Engineer: The target is the NIF system FeS cluster assembly NifU C-terminal domain-containing protein.

Target sequence: MKSRIIQSLEGIRPALQFDGGDVELVVVDEVEKSVTVRLRGACACCPGAQATLEYGVARAIRQAVPEIKEVKAVI

Starting antibody Fv: VH: QVELVQSGAEVKKPGESLKISCKGSGYPFGLHVMGWVRQAPGKGLEWMGEIFIPILDIEYSPSFQGQVTISADKSISTAYLQWSSLKASDTAMYYCARISPKHISFEYWGQGTLVTVSS VL: DIALTQPASVSGSPGQSITISCTGTSSNIRDYNSVSWYQQHPGKAPKLMIYEVSKRPSGVSNRFSGSKSGNTASLTISGLQAEDEADYYCSSYTRSSRQFVFGGGTKLTVL

The predicted pose of the binder on its target:
């Protein structure tokens, strides 16, 4: 689970970096099927942070690991 | 300079297949989102769906799910919209537009492809 | 549920200000700043005029401004000119359903 999430995040980092942002994996909760990430740079500001989380990061994680129930961000 | 160039107008009969294209230039095509928008004659704009090209992830409008196929080929910087069996009600102008996830908007538009489906 | 409602038409005289409304819901207008506005001249592709409710792209005249109050977004065009005669569409994104939606469009006539 965690290694697939790491690979999926690496796949989208160039797109985020083009917009001046980035993403880091913080924790994978395999019991709750949740992933917590940290958004960096231009991606960290509301409302841009929420759009980046939903539009890019969560799409990539769920594509790679469909069993994930929740993707959330921390500062 | 960002430019989206669509394939030419099409005249088709019901039941025929069709694939139209949208070529992006002046930006890193593989790092962006391409949307498709329909406009029936004399009508408004309708979002059909989009492709998040970095991972080739596709989201369809519920109204168009199962009716069309969206795809892209990064090697030639081209997005596609495809029908397996056209209906007369598919007669419309079809636009591609680059979507900004950061600004949640359709920031650049192709010139449109007119599709006419009649017997 | 996620529909956006615009008036069918609006008119004004050169030099006047006009406002076009776009009414939706809490989920697609009030609680999230995803409203954008598009101008479409006859036979042409749409052009982005306003994004994130009130921001202008580079090259768009400051005569165009956007705002929202409650479930209603507004596009205001000040100093109305003949070339402003076009169709105007609002759009929003609903995160929970992962959908864009366009309003029905408003025909602006400059008299």
């Amino acid at each position: 689970m965690k290694s697939r999430i790491i690979q999926s995040l690496e796949g989208i980092r160039p797109a985020l970096q083009f917009d001046g942002g980035d993403v880091e994996l913080v924790v994978v909760d395999e019991v709750e099927k949740s992933v917590t990430v940290r958004l960096r740079g231009a991606c960290a500001c509301c409302p841009g942070a929420q759009a980046t989380l939903e539009y890019g990061v969560a799409r990539a994680i769920r594509q790679a690991v469909p069993e994930i129930k929740e993707v959330k961000a921390v500062i | 300079q960002v430019e989206l160039v669509q394939s030419g107008a099409e005249v088709k009969k019901p039941g025929e297949s069709l694939k139209i294209s949208c070529k992006g230039s002046g930006y890193p095509f593989g790092l962006h989102v391409m949307g498709w928008v329909r406009q029936a004659p004399g009508k408004g704009l309708e979002w059909m769906g989009e492709i998040f090209i970095p991972i080739l992830d596709i989201e369809y409008s519920p109204s168009f799910q199962g009716q069309v196929t969206i795809s892209a080929d990064k090697s030639i910087s081209t997005a596609y919209l495809q029908w397996s069996s056209l209906k007369a009600s598919d007669t419309a102008m079809y636009y591609c537009a680059r979507i900004s996830p950061k600004h949640i908007s359709f920031e650049y538009w192709g010139q449109g492809t007119l599709v006419t489906v009649s017997s | 549920d996620i529909a956006l409602t615009q008036p069918a038409s609006v008119s004004g005289s050169p030099g006047q200000s006009i406002t076009i409304s776009c009414t939706g819901t809490s989920s697609n207008i009030r609680d999230y700043n995803s409203v954008s506005w598009y101008q479409q001249h006859p036979g042409k592709a749409p052009k982005l005029m306003i994004y994130e409710v009130s921001k202008r792209p580079s090259g768009v005249s400051n005569r165009f401004s956007g705002s929202k109050s409650g479930n209603t977004a507004s596009l205001t065009i000040s100093g109305l000119q003949a070339e402003d005669e076009a169709d105007y569409y609002c759009s929003s994104y609903t995160r929970s359903s992962r959908q864009f939606v366009f309003g029905g469009g408003t025909k602006l006539t400059v008299l």

Analyst: Nothing here is measured; all structures and binding effects are a model's predictions.

Engineer: I'll number each chain sequentially, with H: for heavy, L: for light and no prefix for the target. Does L:arginine 95 to glutamine bind better or worse than our first reference, the starting design?

Analyst: Neither; predicted binding is about the same, so the reference stays. In CDR-L3, L:Arg95 only grazes Gln50 and Glu54, while glutamine rests against Glu54. The positive charge appears to contribute little in this design.

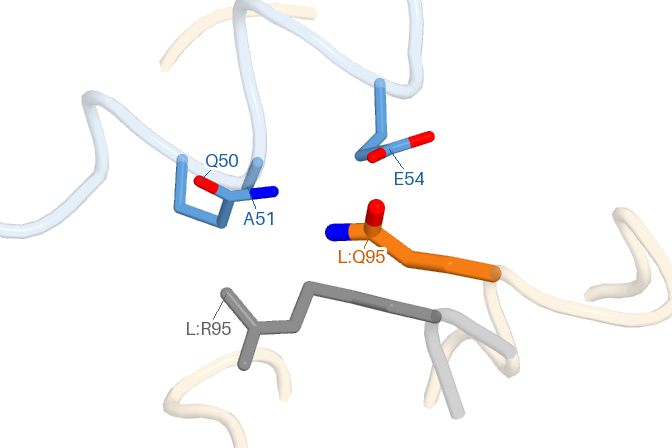
L:arginine 95 to glutamine beside Gln50, Ala51 and Glu54, with the old side chain gray, the new one orange and target residues blue. Dashes in these pictures mark polar contacts in a single prediction; the description keeps to bonds found in a majority of the models.

Engineer: In what direction, if any, does H:isoleucine 58 to tyrosine move binding?

Analyst: Predicted binding stays put, and so does the reference. Either side chain at this CDR-H2 position merely brushes Arg59, so the ring seems to add little. Elsewhere, H:Lys102 gains a hydrogen bond to the Asp19 backbone, without evident benefit.

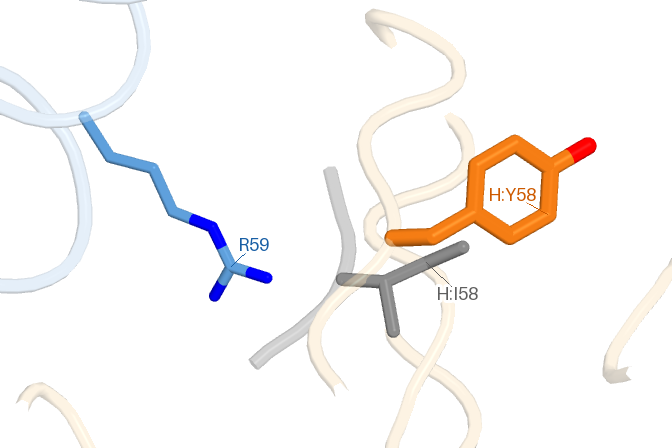
H:isoleucine 58 to tyrosine, shown with Arg59.

Engineer: With H:isoleucine 99 to leucine, does the binder become less sticky?

Analyst: Yes, it is predicted to be less sticky. H:Ile99 in CDR-H3 lies against Tyr55, and the variant has no reliable bound structure. Leucine is equally large but branches farther from the backbone, which suggests that shape matters beside this ring.

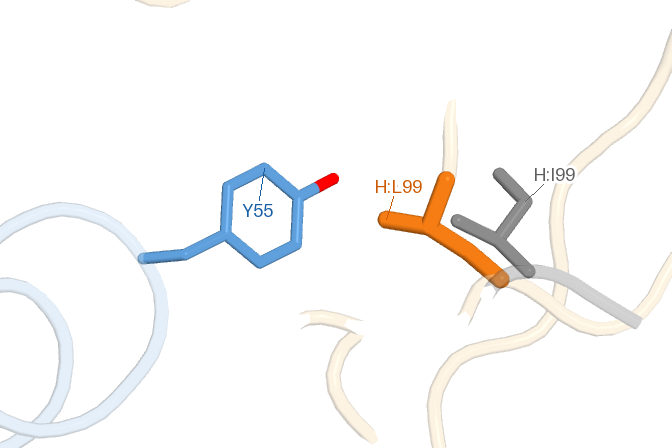
H:isoleucine 99 to leucine, shown with Tyr55.

Engineer: I'm deciding whether to order H:proline 28 to valine. Is it better or worse than the reference?

Analyst: Worse; predicted binding drops. H:Pro28 in CDR-H1 sits against Phe18, and with valine the binder cannot be placed with confidence. Valine is also nonpolar, but lacks the ring that restrains the backbone and may fit the aromatic surface.

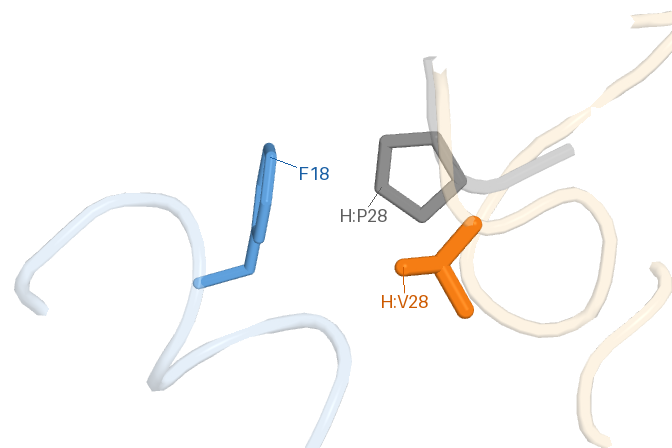
H:proline 28 to valine, shown with Phe18.

Engineer: Which way, if any, does H:proline 28 to methionine move binding?

Analyst: Downward, in the prediction. No dependable arrangement emerges to show whether methionine takes over the Phe18 contact. A long, flexible chain may be a poor substitute for a compact ring.

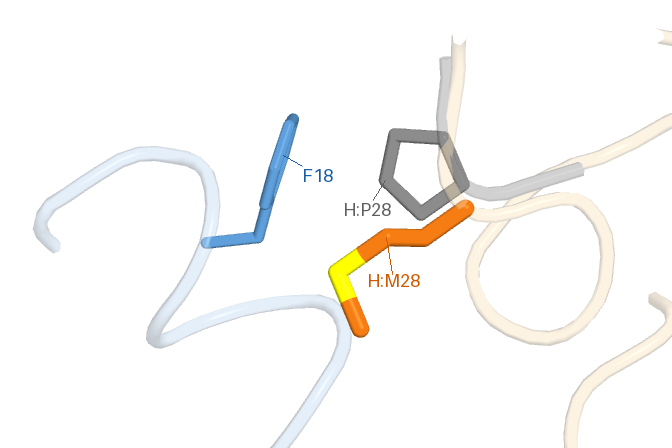
H:proline 28 to methionine, shown with Phe18.

Engineer: Is the binder less sticky with H:glutamate 50 to arginine plus H:glutamate 59 to aspartate?

Analyst: Yes, it is computed to be less sticky. In CDR-H2, H:Glu50 touches and hydrogen-bonds to Tyr55 and forms a salt bridge with Arg59, which H:Glu59 hardly reaches. The variant's placement is uncertain. Putting a positive charge opposite Arg59 plausibly hurts, but the two mutations' effects cannot be separated.

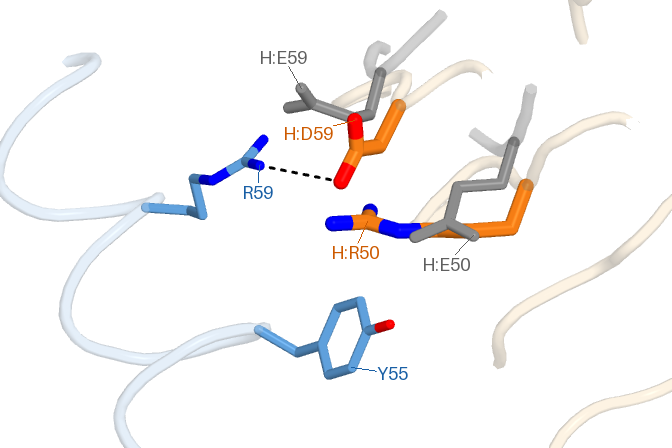
H:glutamate 50 to arginine and H:glutamate 59 to aspartate, shown with Tyr55 and Arg59.

Engineer: Does H:proline 28 to alanine bind better or worse than the reference?

Analyst: Worse; modelled binding falls. The complex is too uncertain to say what becomes of the Phe18 contact. Small, branched and long replacements all fall short, pointing to proline's particular shape or rigidity.

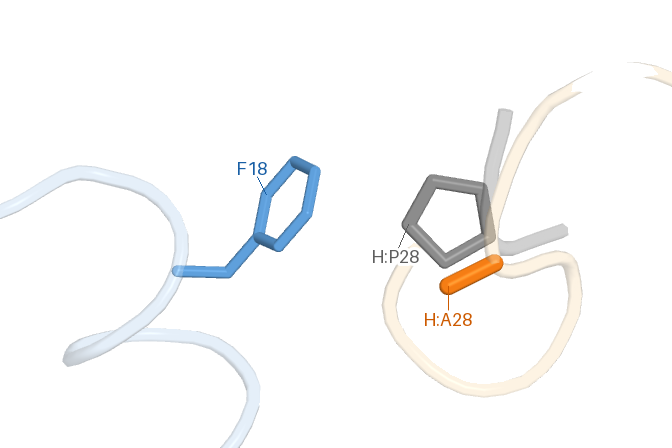
H:proline 28 to alanine, shown with Phe18.

Engineer: Where, if anywhere, does H:phenylalanine 52 to tryptophan take binding?

Analyst: Downward, by prediction. H:Phe52 in CDR-H2 nestles against Ile12 and Gly56, where glycine's lack of a side chain lets a ring come close. Tryptophan may be too bulky there, though no trustworthy structure confirms a clash.

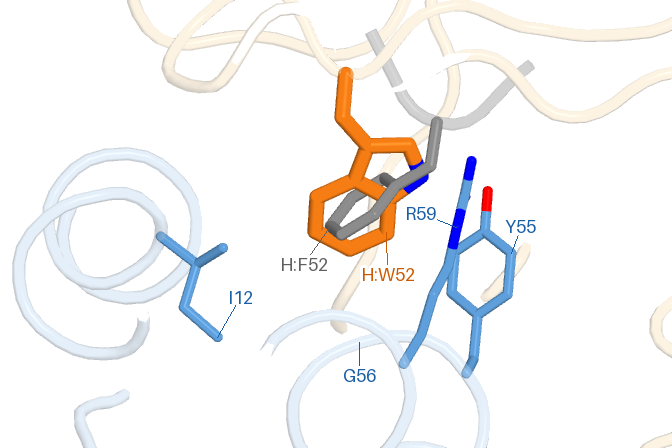
H:phenylalanine 52 to tryptophan, shown with Ile12, Tyr55, Gly56 and Arg59.

Engineer: Does H:isoleucine 55 to glutamine make the binder less sticky?

Analyst: Yes, less sticky is the prediction. H:Ile55 in CDR-H2 contacts Ala60 and Gln63, and its backbone hydrogen-bonds to Gln63. Glutamine's contacts are unresolved, but a polar amide probably suits the surface around Ala60 less well.

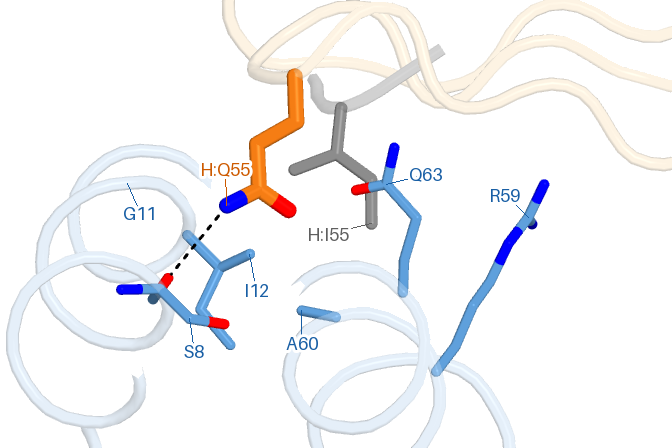
H:isoleucine 55 to glutamine, with target residues including Ile12, Ala60 and Gln63.

Engineer: If I order H:proline 101 to isoleucine, should I expect better or worse binding?

Analyst: Better; predicted binding improves, and this variant becomes the reference. Both residues meet Tyr55 from CDR-H3, but now H:Ile104 also reaches Tyr55 and H:Lys102 leans on Asp19. Replacing proline with a larger nonpolar residue may let the loop settle more closely around the tyrosine.

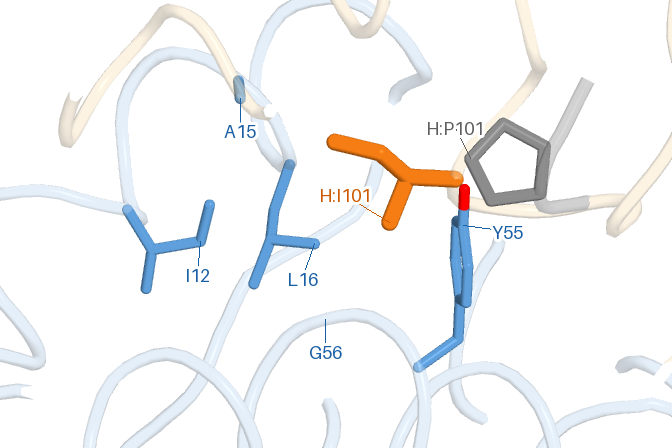
H:proline 101 to isoleucine, shown with Ile12, Ala15, Leu16, Tyr55 and Gly56.

Engineer: In what direction, if any, does L:serine 34 to tryptophan move binding?

Analyst: Sharply upward in the prediction, so it joins H:Ile101 in the reference. L:Ser34 in CDR-L1 has no consistent target contact, whereas tryptophan lies across Gln50, Ala51 and Glu54. The broad ring probably spans a gap, covering alanine's methyl group and its neighbours' side-chain carbons. Meanwhile, L:Arg95 leaves Gln50 and comes near the likewise positive Arg62.

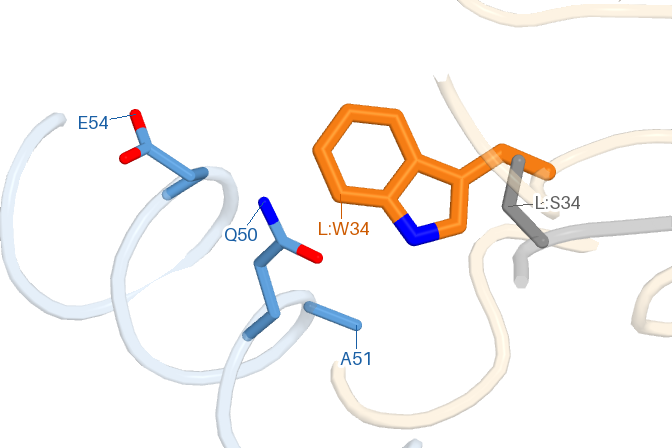
L:serine 34 to tryptophan, shown with Gln50, Ala51 and Glu54.

Engineer: On this reference, does H:proline 28 to methionine make the binder less sticky?

Analyst: Yes, it is again predicted to be less sticky, so proline stays. This time methionine does sit against Phe18, as proline does, so the contacts don't explain the drop. Proline's hold on the loop's shape remains a plausible reason.

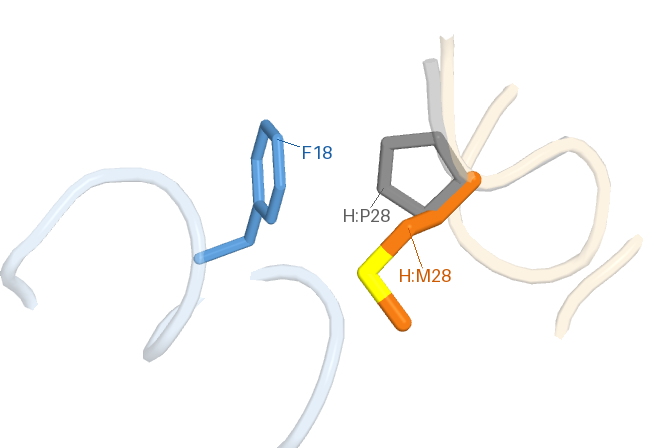
H:proline 28 to methionine on the updated reference, shown with Phe18.

Engineer: Is H:leucine 56 to serine with H:aspartate 57 to asparagine better or worse than the reference?

Analyst: Better; computed binding improves, and both CDR-H2 mutations carry forward. H:Leu56 has no stable contact, and serine just skims Gln63. H:Asp57, which forms a salt bridge with Arg59 in the starting design, only rests against Gln63 by this stage. Asparagine touches and hydrogen-bonds to both, perhaps because its amide can donate as well as accept. The H:Ile55 backbone also regains its bond to Gln63, and L:Arg98 replaces L:Arg95 near Arg62. Neither mutation is tried alone, so the credit belongs to the pair.

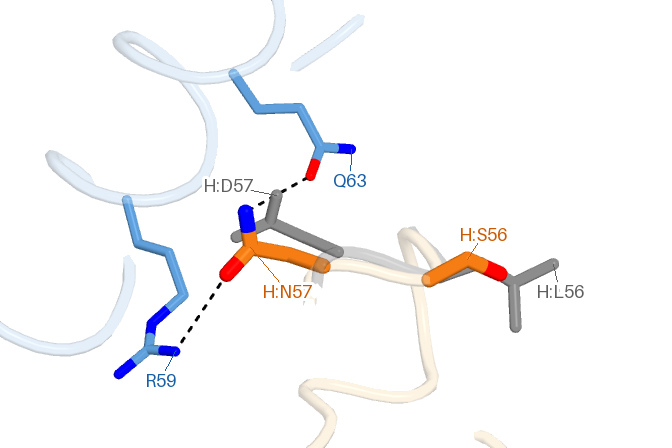
H:leucine 56 to serine and H:aspartate 57 to asparagine, shown with Arg59 and Gln63.

Engineer: Which way, if any, does binding go with H:glutamate 50 to tyrosine plus H:proline 54 to isoleucine?

Analyst: Steeply downward, the model predicts. H:Glu50 bonds to Tyr55 and Arg59, while H:Pro54 in the same loop lightly touches Gly11 and Ala15. The variant yields no convincing complex. Tyrosine cannot keep the salt bridge, and losing proline may reshape the loop; either or both could be responsible.

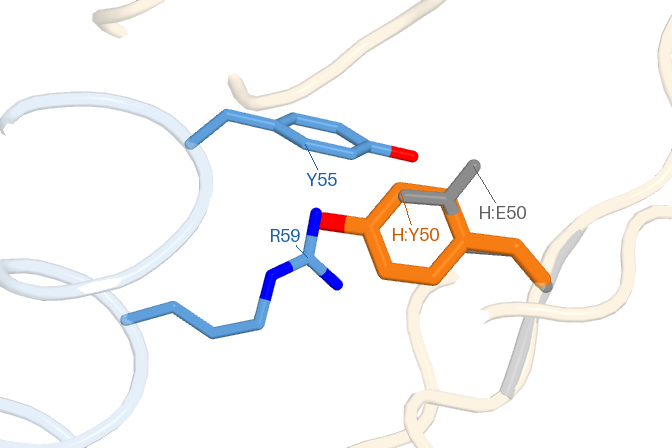
H:glutamate 50 to tyrosine beside Tyr55 and Arg59, with the variant laid onto the reference's pose.

Engineer: Does the binder become less sticky with H:isoleucine 55 to proline plus L:tyrosine 93 to aspartate?

Analyst: Yes, it is expected to be far less sticky. In the reference, H:Ile55 fits against Gly11, Ile12 and Ala60 and bonds through its backbone to Gln63, while L:Tyr93 in CDR-L3 flanks Tyr55. How the variant sits is unclear. Proline may distort that backbone, and aspartate trades an aromatic surface for a charge, but their shares are unknown.

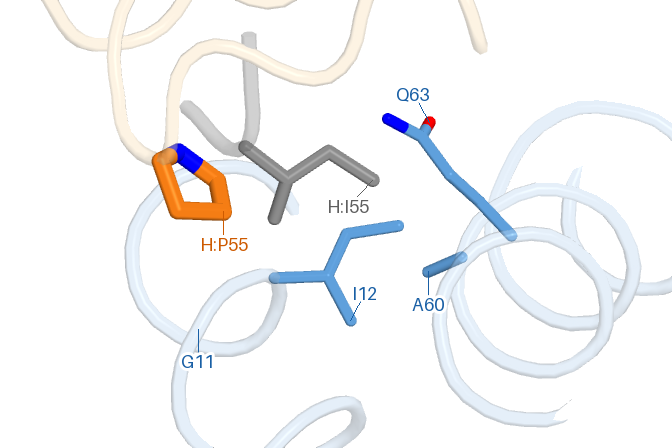
H:isoleucine 55 to proline, shown with Gly11, Ile12, Ala60 and Gln63.

Engineer: Which design is best overall?

Analyst: The one combining H:proline 101 to isoleucine, L:serine 34 to tryptophan, H:leucine 56 to serine and H:aspartate 57 to asparagine. It is predicted to bind far better than the start, with a confidently modelled interface.

Final sequence: VH: QVELVQSGAEVKKPGESLKISCKGSGYPFGLHVMGWVRQAPGKGLEWMGEIFIPISNIEYSPSFQGQVTISADKSISTAYLQWSSLKASDTAMYYCARISIKHISFEYWGQGTLVTVSS VL: DIALTQPASVSGSPGQSITISCTGTSSNIRDYNWVSWYQQHPGKAPKLMIYEVSKRPSGVSNRFSGSKSGNTASLTISGLQAEDEADYYCSSYTRSSRQFVFGGGTKLTVL

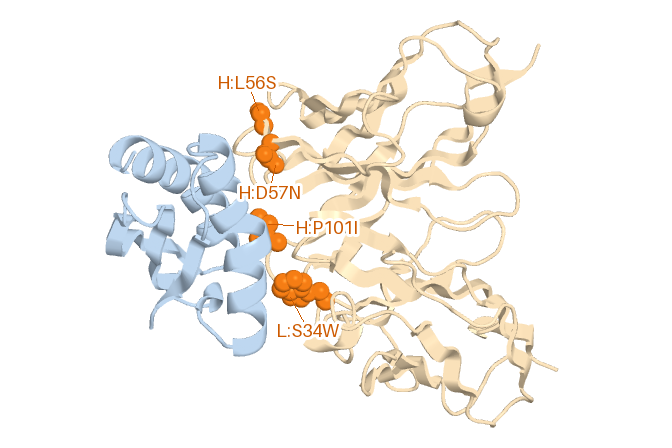
The final complex, with the target pale blue, the binder pale orange and side chains that differ from the start as orange spheres.

Engineer: What does this target want from a binder?

Analyst: The predictions favor surrounding Tyr55 with nonpolar and aromatic side chains: H:Ile99, H:Ile101, H:Ile104, L:Tyr93 and L:Phe100. Beside them, acidic H:Glu50 links Tyr55 and Arg59. They also favor a broad ring at L:34 over Gln50, Ala51 and Glu54, and H:Ser56 paired with H:Asn57, whose amide bonds to Arg59 and Gln63. H:Phe52 and H:Ile55 supply nonpolar cover around Ile12, while H:Pro28, H:Leu31 and H:His32 gather around Phe18.

They disfavor replacing H:Pro28, shifting the branch at H:99, enlarging H:Phe52 or making H:55 polar. Removing H:Glu50 or L:Tyr93 also looks risky, though that evidence comes only from paired mutations.